Client: Which surface of the target, carboxymuconolactone decarboxylase, does this 81-residue minibinder cover?

Consultant: A mostly helical patch, with nonpolar side chains lying among charged ones. Every structure here, and every verdict on binding, comes from computation rather than measurement.

Client: The target sequence is: MSLDMSTRTARAVALLKESPETLDGFLKLSQIFESTTLDPHSRETVVLTVAERNQCHLCVDMHEAKMAALGPAPDAERLAAVRLFTLRVLASAGAVSDEELAAFEAAGHTRRNALEVVLGIGAYTLSTFANRLTRAA

The starting binder, our first reference, is: MKSKLEKAKEIMEEFLEEASKLDDYADKIYDKYLEILESGEASINAILDAFGNDVTMFFVYHDKEEEAEKFIEKIEKLKNE

Structure prediction before any mutation:
């Protein structure tokens, strides 16, 4: 499993190096996203939601492994809210309703976290689109 | 006889030593996975899988595919012990 995953990852990175600027842009955005105030399980939930929606099977496999490395989530309700909000941002192109934003906050997230979800969507739309375009996914 | 945990730490330390010659970002990868490993929250194999993906991305970014392969071989051997 891990050897197969690393081979797929190496190929994906090598294909993306056709545009060093694109690869560098993704790595910087992902590093910034990892520094946000979203908790680690919520961050991986954003990424998995984007990867599943964009049908990047490599990205799903990679981030399922990262989620597993975090151990059990302390608050499943909080993660369900992140997933739903991420889908609503994607479906509405960011024009979520006041009610949807209020529901996200009621689950224990902040307006700062809502913007950090947008950051994660941007970073991982970049990588999932690129991996699909290059046929790495 | 070294434990699987101690062996995992040694692989991560070897990564830091070699990768830090290329890029200071190696410290962030090391710190992240050492903290996760020491927390005891997840299985060592799950942690090694996630670590291996980040190691591969790091070395391939730096045109060091052979180094990535070396670390993955060590990781896979440890996972199967």
């Amino acid at each position: 499993m891990s050897l197969d995953m690393s081979t797929r990852t190496a190929r994906a990175v090598a294909l993306l190096k056709e545009s060093p600027e694109t690869l560098d842009g993704f790595l910087k955005l992902s590093q910034i996203f990892e520094s946000t105030t979203l908790d680690p399980h919520s961050r991986e939930t954003v990424v998995l939601t984007v990867a599943e929606r964009n049908q990047c099977h490599l990205c799903v496999d990679m981030h399922e492994a990262k989620m597993a490395a975090l151990g059990p989530a302390p608050d499943a309700e909080r993660l369900a809210a992140v997933r739903l909000f991420t889908l609503r941002v994607l479906a509405s192109a960011g024009a979520v309703s006041d009610e949807e934003l209020a529901a996200f906050e009621a689950a224990g997230h902040t307006r700062r976290n809502a913007l950090e979800v947008v950051l994660g969507i941007g970073a991982y739309t970049l990588s999932t689109f690129a991996n699909r375009l290059t046929r790495a996914a | 006889m070294k434990s699987k945990l101690e062996k995992a730490k040694e692989i991560m330390e070897e990564f830091l030593e070699e990768a830090s010659k290329l890029d200071d970002y190696a410290d962030k990868i090391y710190d992240k996975y050492l903290e996760i490993l020491e927390s005891g929250e997840a299985s060592i194999n799950a942690i090694l899988d996630a670590f291996g993906n980040d190691v591969t991305m790091f070395f391939v970014y730096h045109d060091k595919e052979e180094e990535a392969e070396k670390f993955i071989e060590k990781i896979e051997k440890l996972k199967n012990e």

Does M57R undermine what the reference does well?

Consultant: No, it is predicted to keep pace. On the binder's third helix, M57 touches target T9 and L27. Arginine reaches V13 and L27, so its long stem may substitute for methionine, although its charge sits near target K66. We keep the reference.

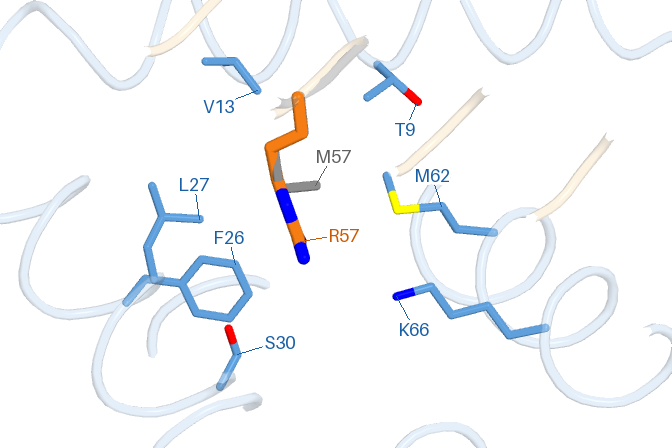
M57R near target T9, V13, L27 and K66, with the old side chain gray, the new one orange and target residues blue. Here and below, any dashes link polar atoms that lie close in one sampled model; the discussion ignores those that don't recur across predictions.

Client: Does D54M make this a weaker binder?

Consultant: Yes, far weaker in the prediction. D54, also on helix three, forms a salt bridge with target K66. Methionine cannot pair with that positive charge, which may be why the mutant finds no reliable binding position.

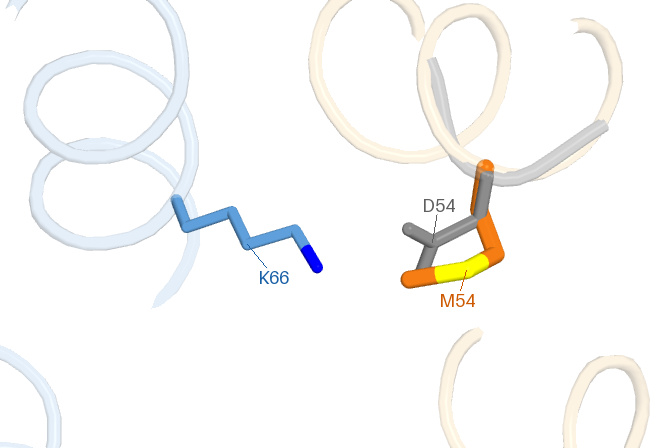
D54M overlaid on the earlier pose, beside target K66.

Client: How would you classify the effect of A50W on binding?

Consultant: As a large predicted decrease. Binder A50 rests against target K66, a helical turn from D54. With tryptophan, no convincing complex emerges, suggesting too little room for its bulky rings.

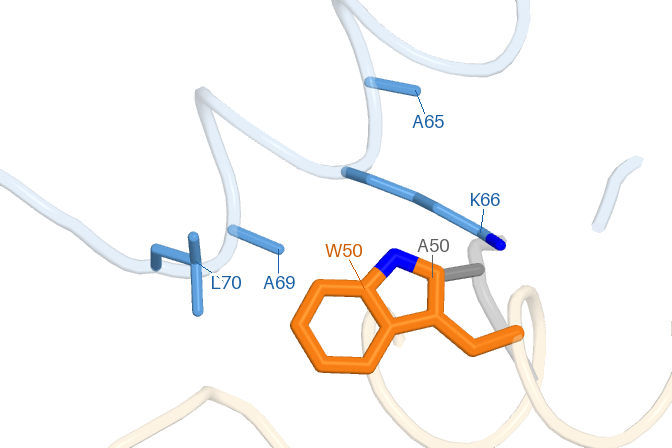
A50W with target A65, K66, A69 and L70.

Client: With K79R, would you call the result stronger or weaker?

Consultant: Neither; the modelled binding is comparable. K79, on the binder's fourth helix, lies against target S2. Arginine keeps the charge but only grazes that serine, so the contact seems to matter little.

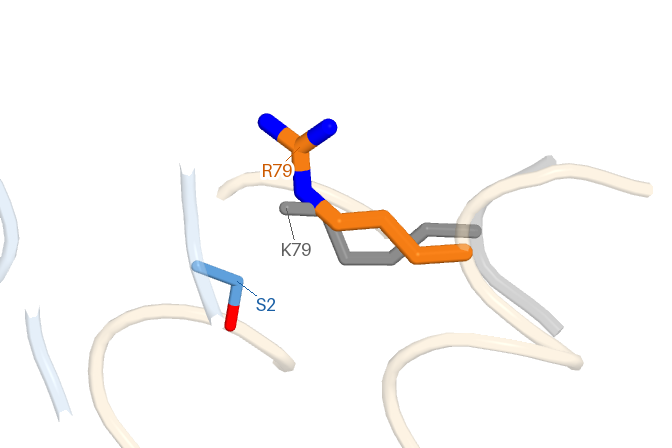
K79R beside target S2.

Client: Does Y61D gain or lose affinity?

Consultant: It is predicted to lose a great deal, and its placement becomes uncertain. On helix three, Y61 covers target L23 and L27 and hydrogen-bonds to D24. Aspartate would probably leave those leucines uncovered and repel D24.

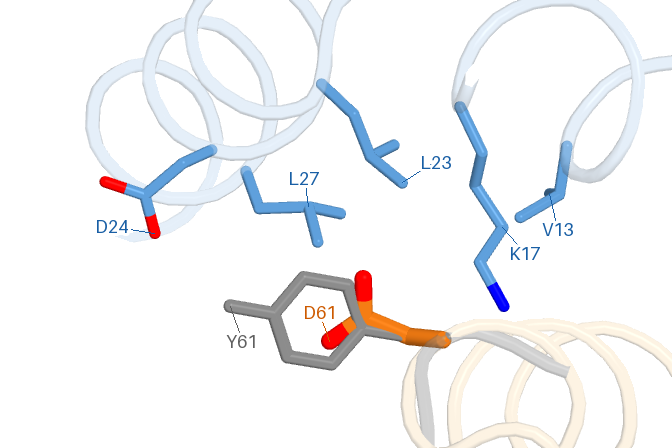
Y61D overlaid on the earlier pose, near target L23, D24 and L27.

Client: Does D54N+D63R undercut the reference?

Consultant: Yes, severely, with no dependable pose predicted. Binder D54 pairs with target K66, and D63, in a loop, with target K17. Asparagine removes one negative charge and arginine reverses the other. Both are plausible culprits, but this mutant cannot separate them.

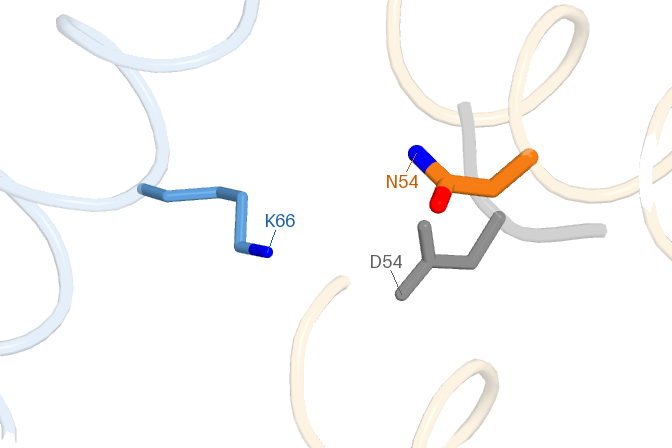
D54N beside target K66.

Client: Is the binder any weaker with A46L?

Consultant: Not weaker, just equivalent in the prediction. Either side chain at this helix-three position touches target A68. Binder I36 picks up target L70, while binder E76 loses some contact with target S2 and L3. The extra bulk fits without evident benefit.

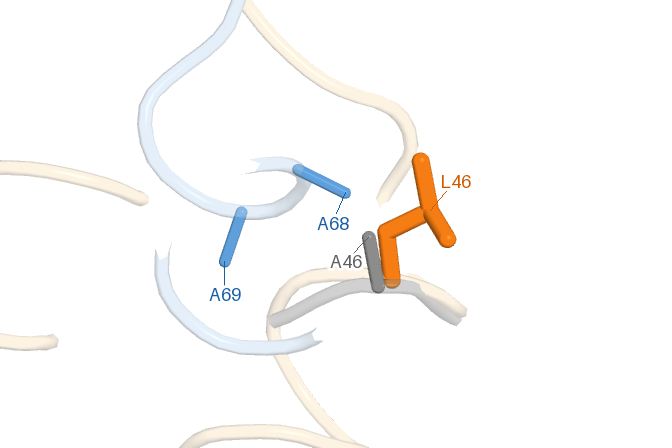
A46L with target A68 and A69.

Client: Is binding increased, decreased or unchanged by K79A?

Consultant: Essentially unchanged, as computed. Alanine gives up lysine's contact with target S2 and just brushes M1. Binder D49 and E76 engage M1, while contacts with target L3, S6 and L27 slip. Position 79 again looks permissive.

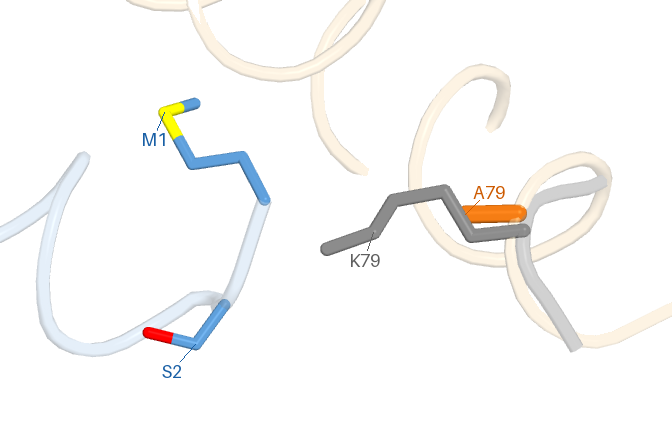
K79A near target M1 and S2.

Client: Would Y25R+M57F be stronger or weaker?

Consultant: Stronger by prediction, so it becomes the reference. On helix two, Y25 touches target Q31, and arginine adds L27. Position 57 trades target T9 and L27 for V13, L23 and F26, a nonpolar cluster suited to phenylalanine. Binder Y61 gains a backbone hydrogen bond with target K17, while E76 loosens from target L3. Better nonpolar packing could explain the gain, but neither change earns the credit alone.

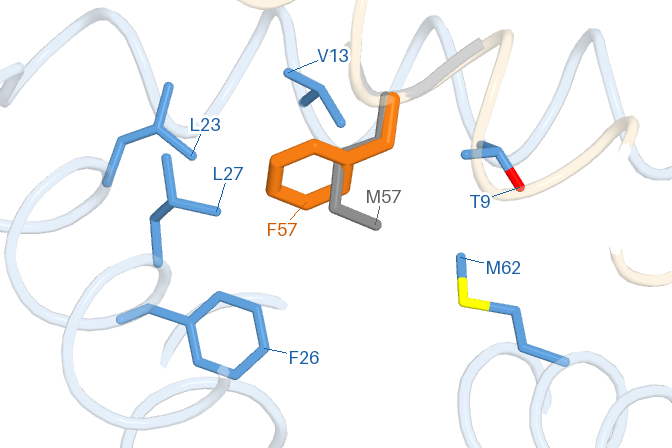
M57F among target T9, V13, L23, F26 and L27.

Client: Does F57N gain or lose affinity against this reference?

Consultant: It loses heavily in the model. Phenylalanine sits against target V13, L23 and F26, whereas asparagine only skims T9, V13 and M62. It is probably too short and polar for this pocket.

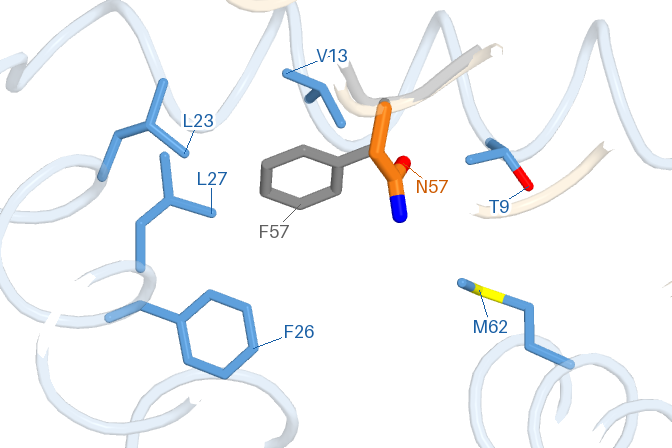
F57N with target T9, V13, L23, F26 and M62.

Client: Does D54I+E76Y undermine the reference?

Consultant: Yes, predicted binding falls sharply. Isoleucine loses the salt bridge to target K66 and finds no stable partner. On helix four, E76 only grazes target S2 and L3, while tyrosine meets M1. The binder shifts, pulling its R25 off target Q31 and its F57 off target F26. Losing D54 fits the earlier pattern, though tyrosine may contribute.

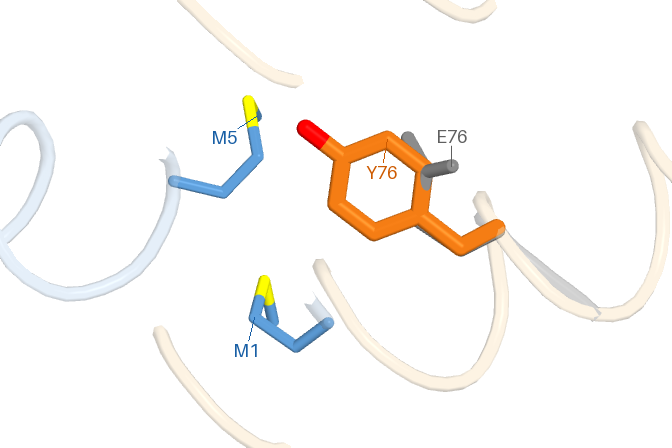
E76Y near target M1 and M5, with the old binder overlaid on the new pose.

Client: Would Y33D+A46D weaken binding?

Consultant: Yes, it is expected to. Y33, on helix two, lightly touches target K66, and aspartate there makes no lasting contact. Position 46 still meets target A68, now setting a charge against a methyl group. That mismatch or the missing ring could be responsible.

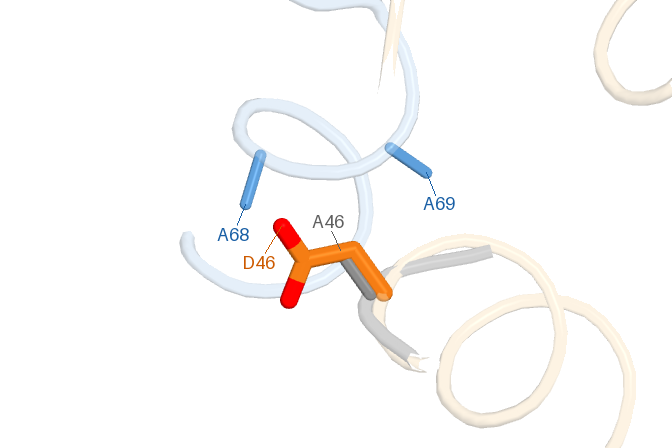
A46D with target A68 and A69.

Client: How would you classify F57I?

Consultant: Predicted binding is about unchanged. Isoleucine keeps target V13 and trades L23 and F26 for T9, while binder K28 reaches target Q31. Set beside asparagine, this suggests that nonpolar bulk matters more than a ring. We retain F57.

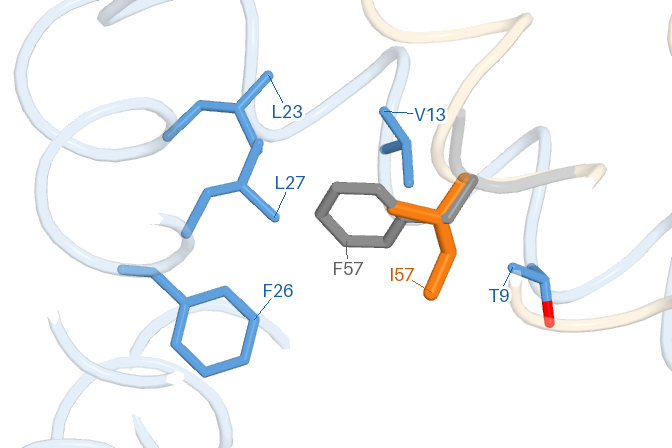
F57I among target T9, V13, L23 and F26.

Client: Is D49L stronger or weaker?

Consultant: Comparable, according to the model. On helix three, D49 touches target M1. Leucine instead finds target M5 and A65, and binder N53 also meets M5. These suitably nonpolar partners for leucine bring no clear advantage.

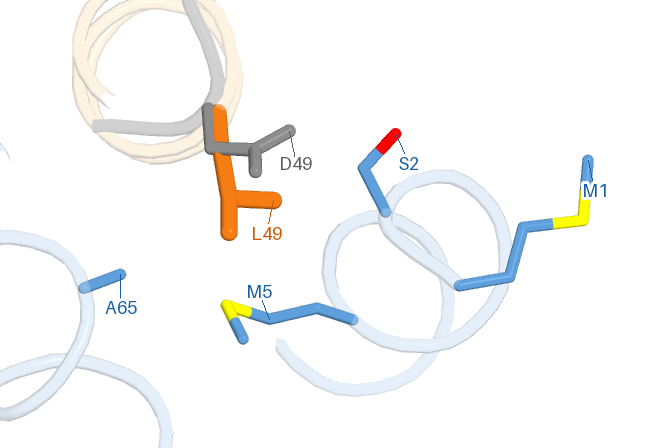
D49L near target M1, M5 and A65.

Client: Does E76P gain or lose affinity?

Consultant: It loses predicted affinity. The light contact with target S2 and L3 disappears, as does binder Y61's backbone hydrogen bond with target K17. New contacts, binder N53 with target M5 and binder E65 with target K17, do not compensate. Proline lacks the backbone hydrogen a helix needs, so it may distort helix four.

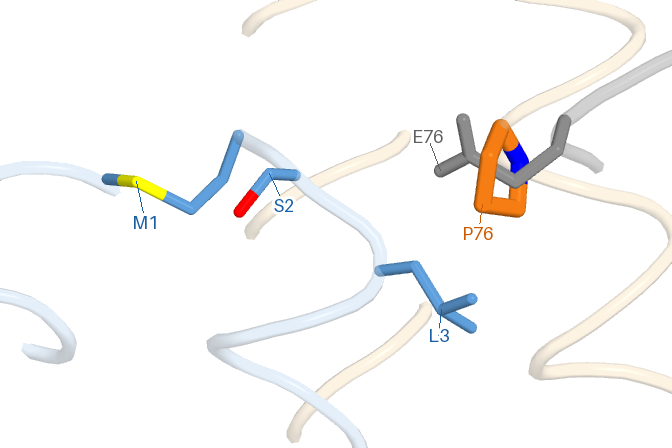
E76P beside target M1, S2 and L3.

Client: Does K32N+D49S set the reference back?

Consultant: No, it holds level in the prediction. On helix two, K32 forms a salt bridge with target E34 but lies near the like-charged target K66; asparagine drops both interactions. Position 49 exchanges contact with target M1 for a hydrogen bond to S2. These effects may offset one another.

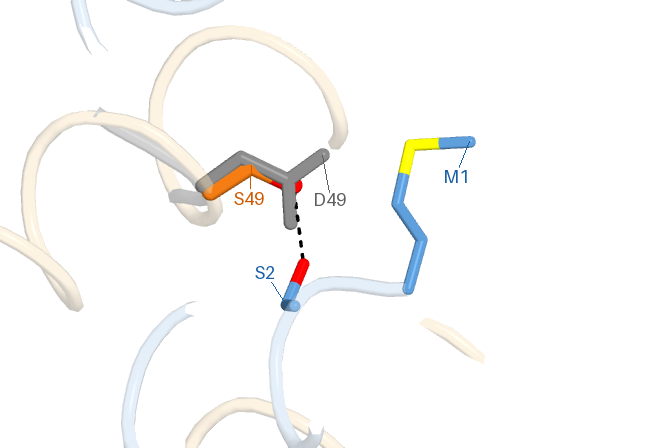
D49S with target M1 and S2.

Client: Does I36N make a weaker binder?

Consultant: It is predicted to be stronger, in fact, and becomes the reference. I36, on helix two, hardly reaches target A69 and L70. Asparagine hydrogen-bonds to the backbone of A69, near the end of a target helix. Such ends often leave carbonyl oxygens unpaired, which likely favors an amide over a loosely fitting isoleucine.

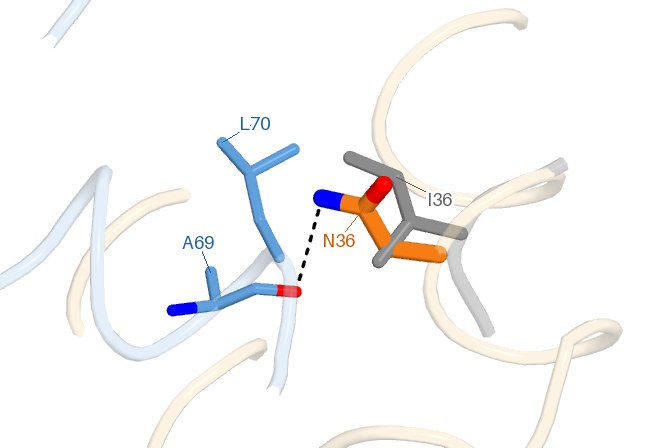
I36N beside target A69 and L70.

Client: How does E41K affect binding?

Consultant: The prediction leaves it about unchanged. With either charge, this binder loop residue only brushes target L70, G71 and P72. None of them is charged, which may explain the indifference.

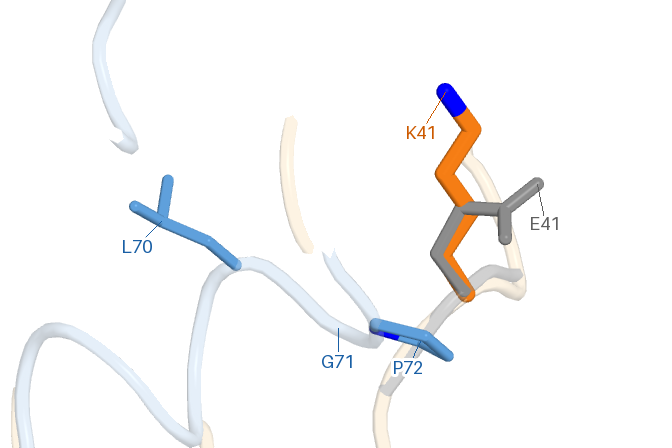
E41K near target L70, G71 and P72.

Client: Would F57Y be stronger or weaker?

Consultant: Neither; modelled binding is similar, and the reference stays. Tyrosine keeps phenylalanine's contacts with target V13, L23, F26 and L27 and adds T9, while binder D49 leaves target S2. The pocket apparently accepts the hydroxyl without rewarding it.

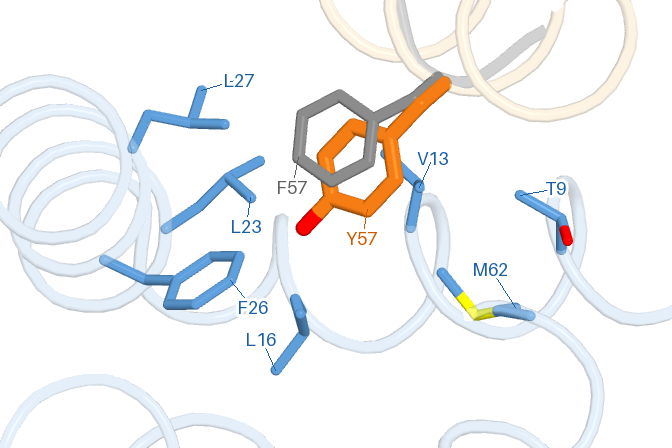
F57Y among target T9, V13, L23, F26 and L27.

Client: Which design comes out best overall?

Consultant: The one carrying Y25R+I36N+M57F, with a confidently modelled interface and far better predicted binding than the start. Its sequence is: MKSKLEKAKEIMEEFLEEASKLDDRADKIYDKYLENLESGEASINAILDAFGNDVTFFFVYHDKEEEAEKFIEKIEKLKNE

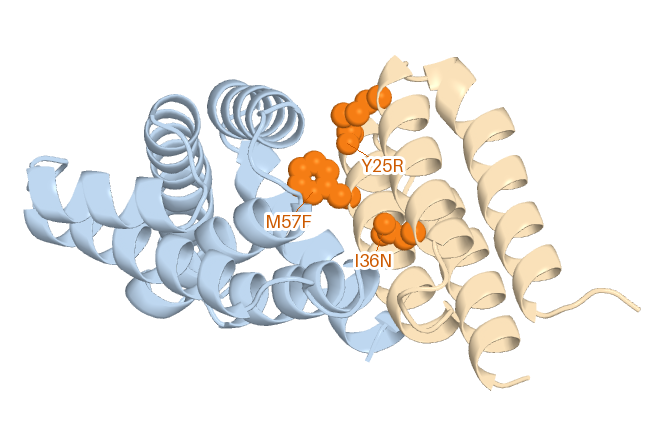
The final complex, with the target pale blue, the binder pale orange and the side chains that differ from the start as orange spheres.

Client: What does this target want from a binder?

Consultant: The predictions favor an interface centered on helix three: aspartate at 54 facing target K66, a small residue at 50, and tyrosine at 61 over target L23 and L27. Position 57 wants substantial nonpolar surface against target V13 and its neighbors, with phenylalanine, tyrosine and isoleucine comparable. On helix two, they favor asparagine at 36 to bond with the backbone of target A69. R25 and the bridge from D63 to target K17 are reasonable to keep, though neither is tested alone. Binder positions 41, 49 and 79 look tolerant.

They argue against removing the charge at 54, crowding 50, putting short polar or acidic side chains at 57 or 61, placing proline at 76, and pairing aspartates at 33 and 46.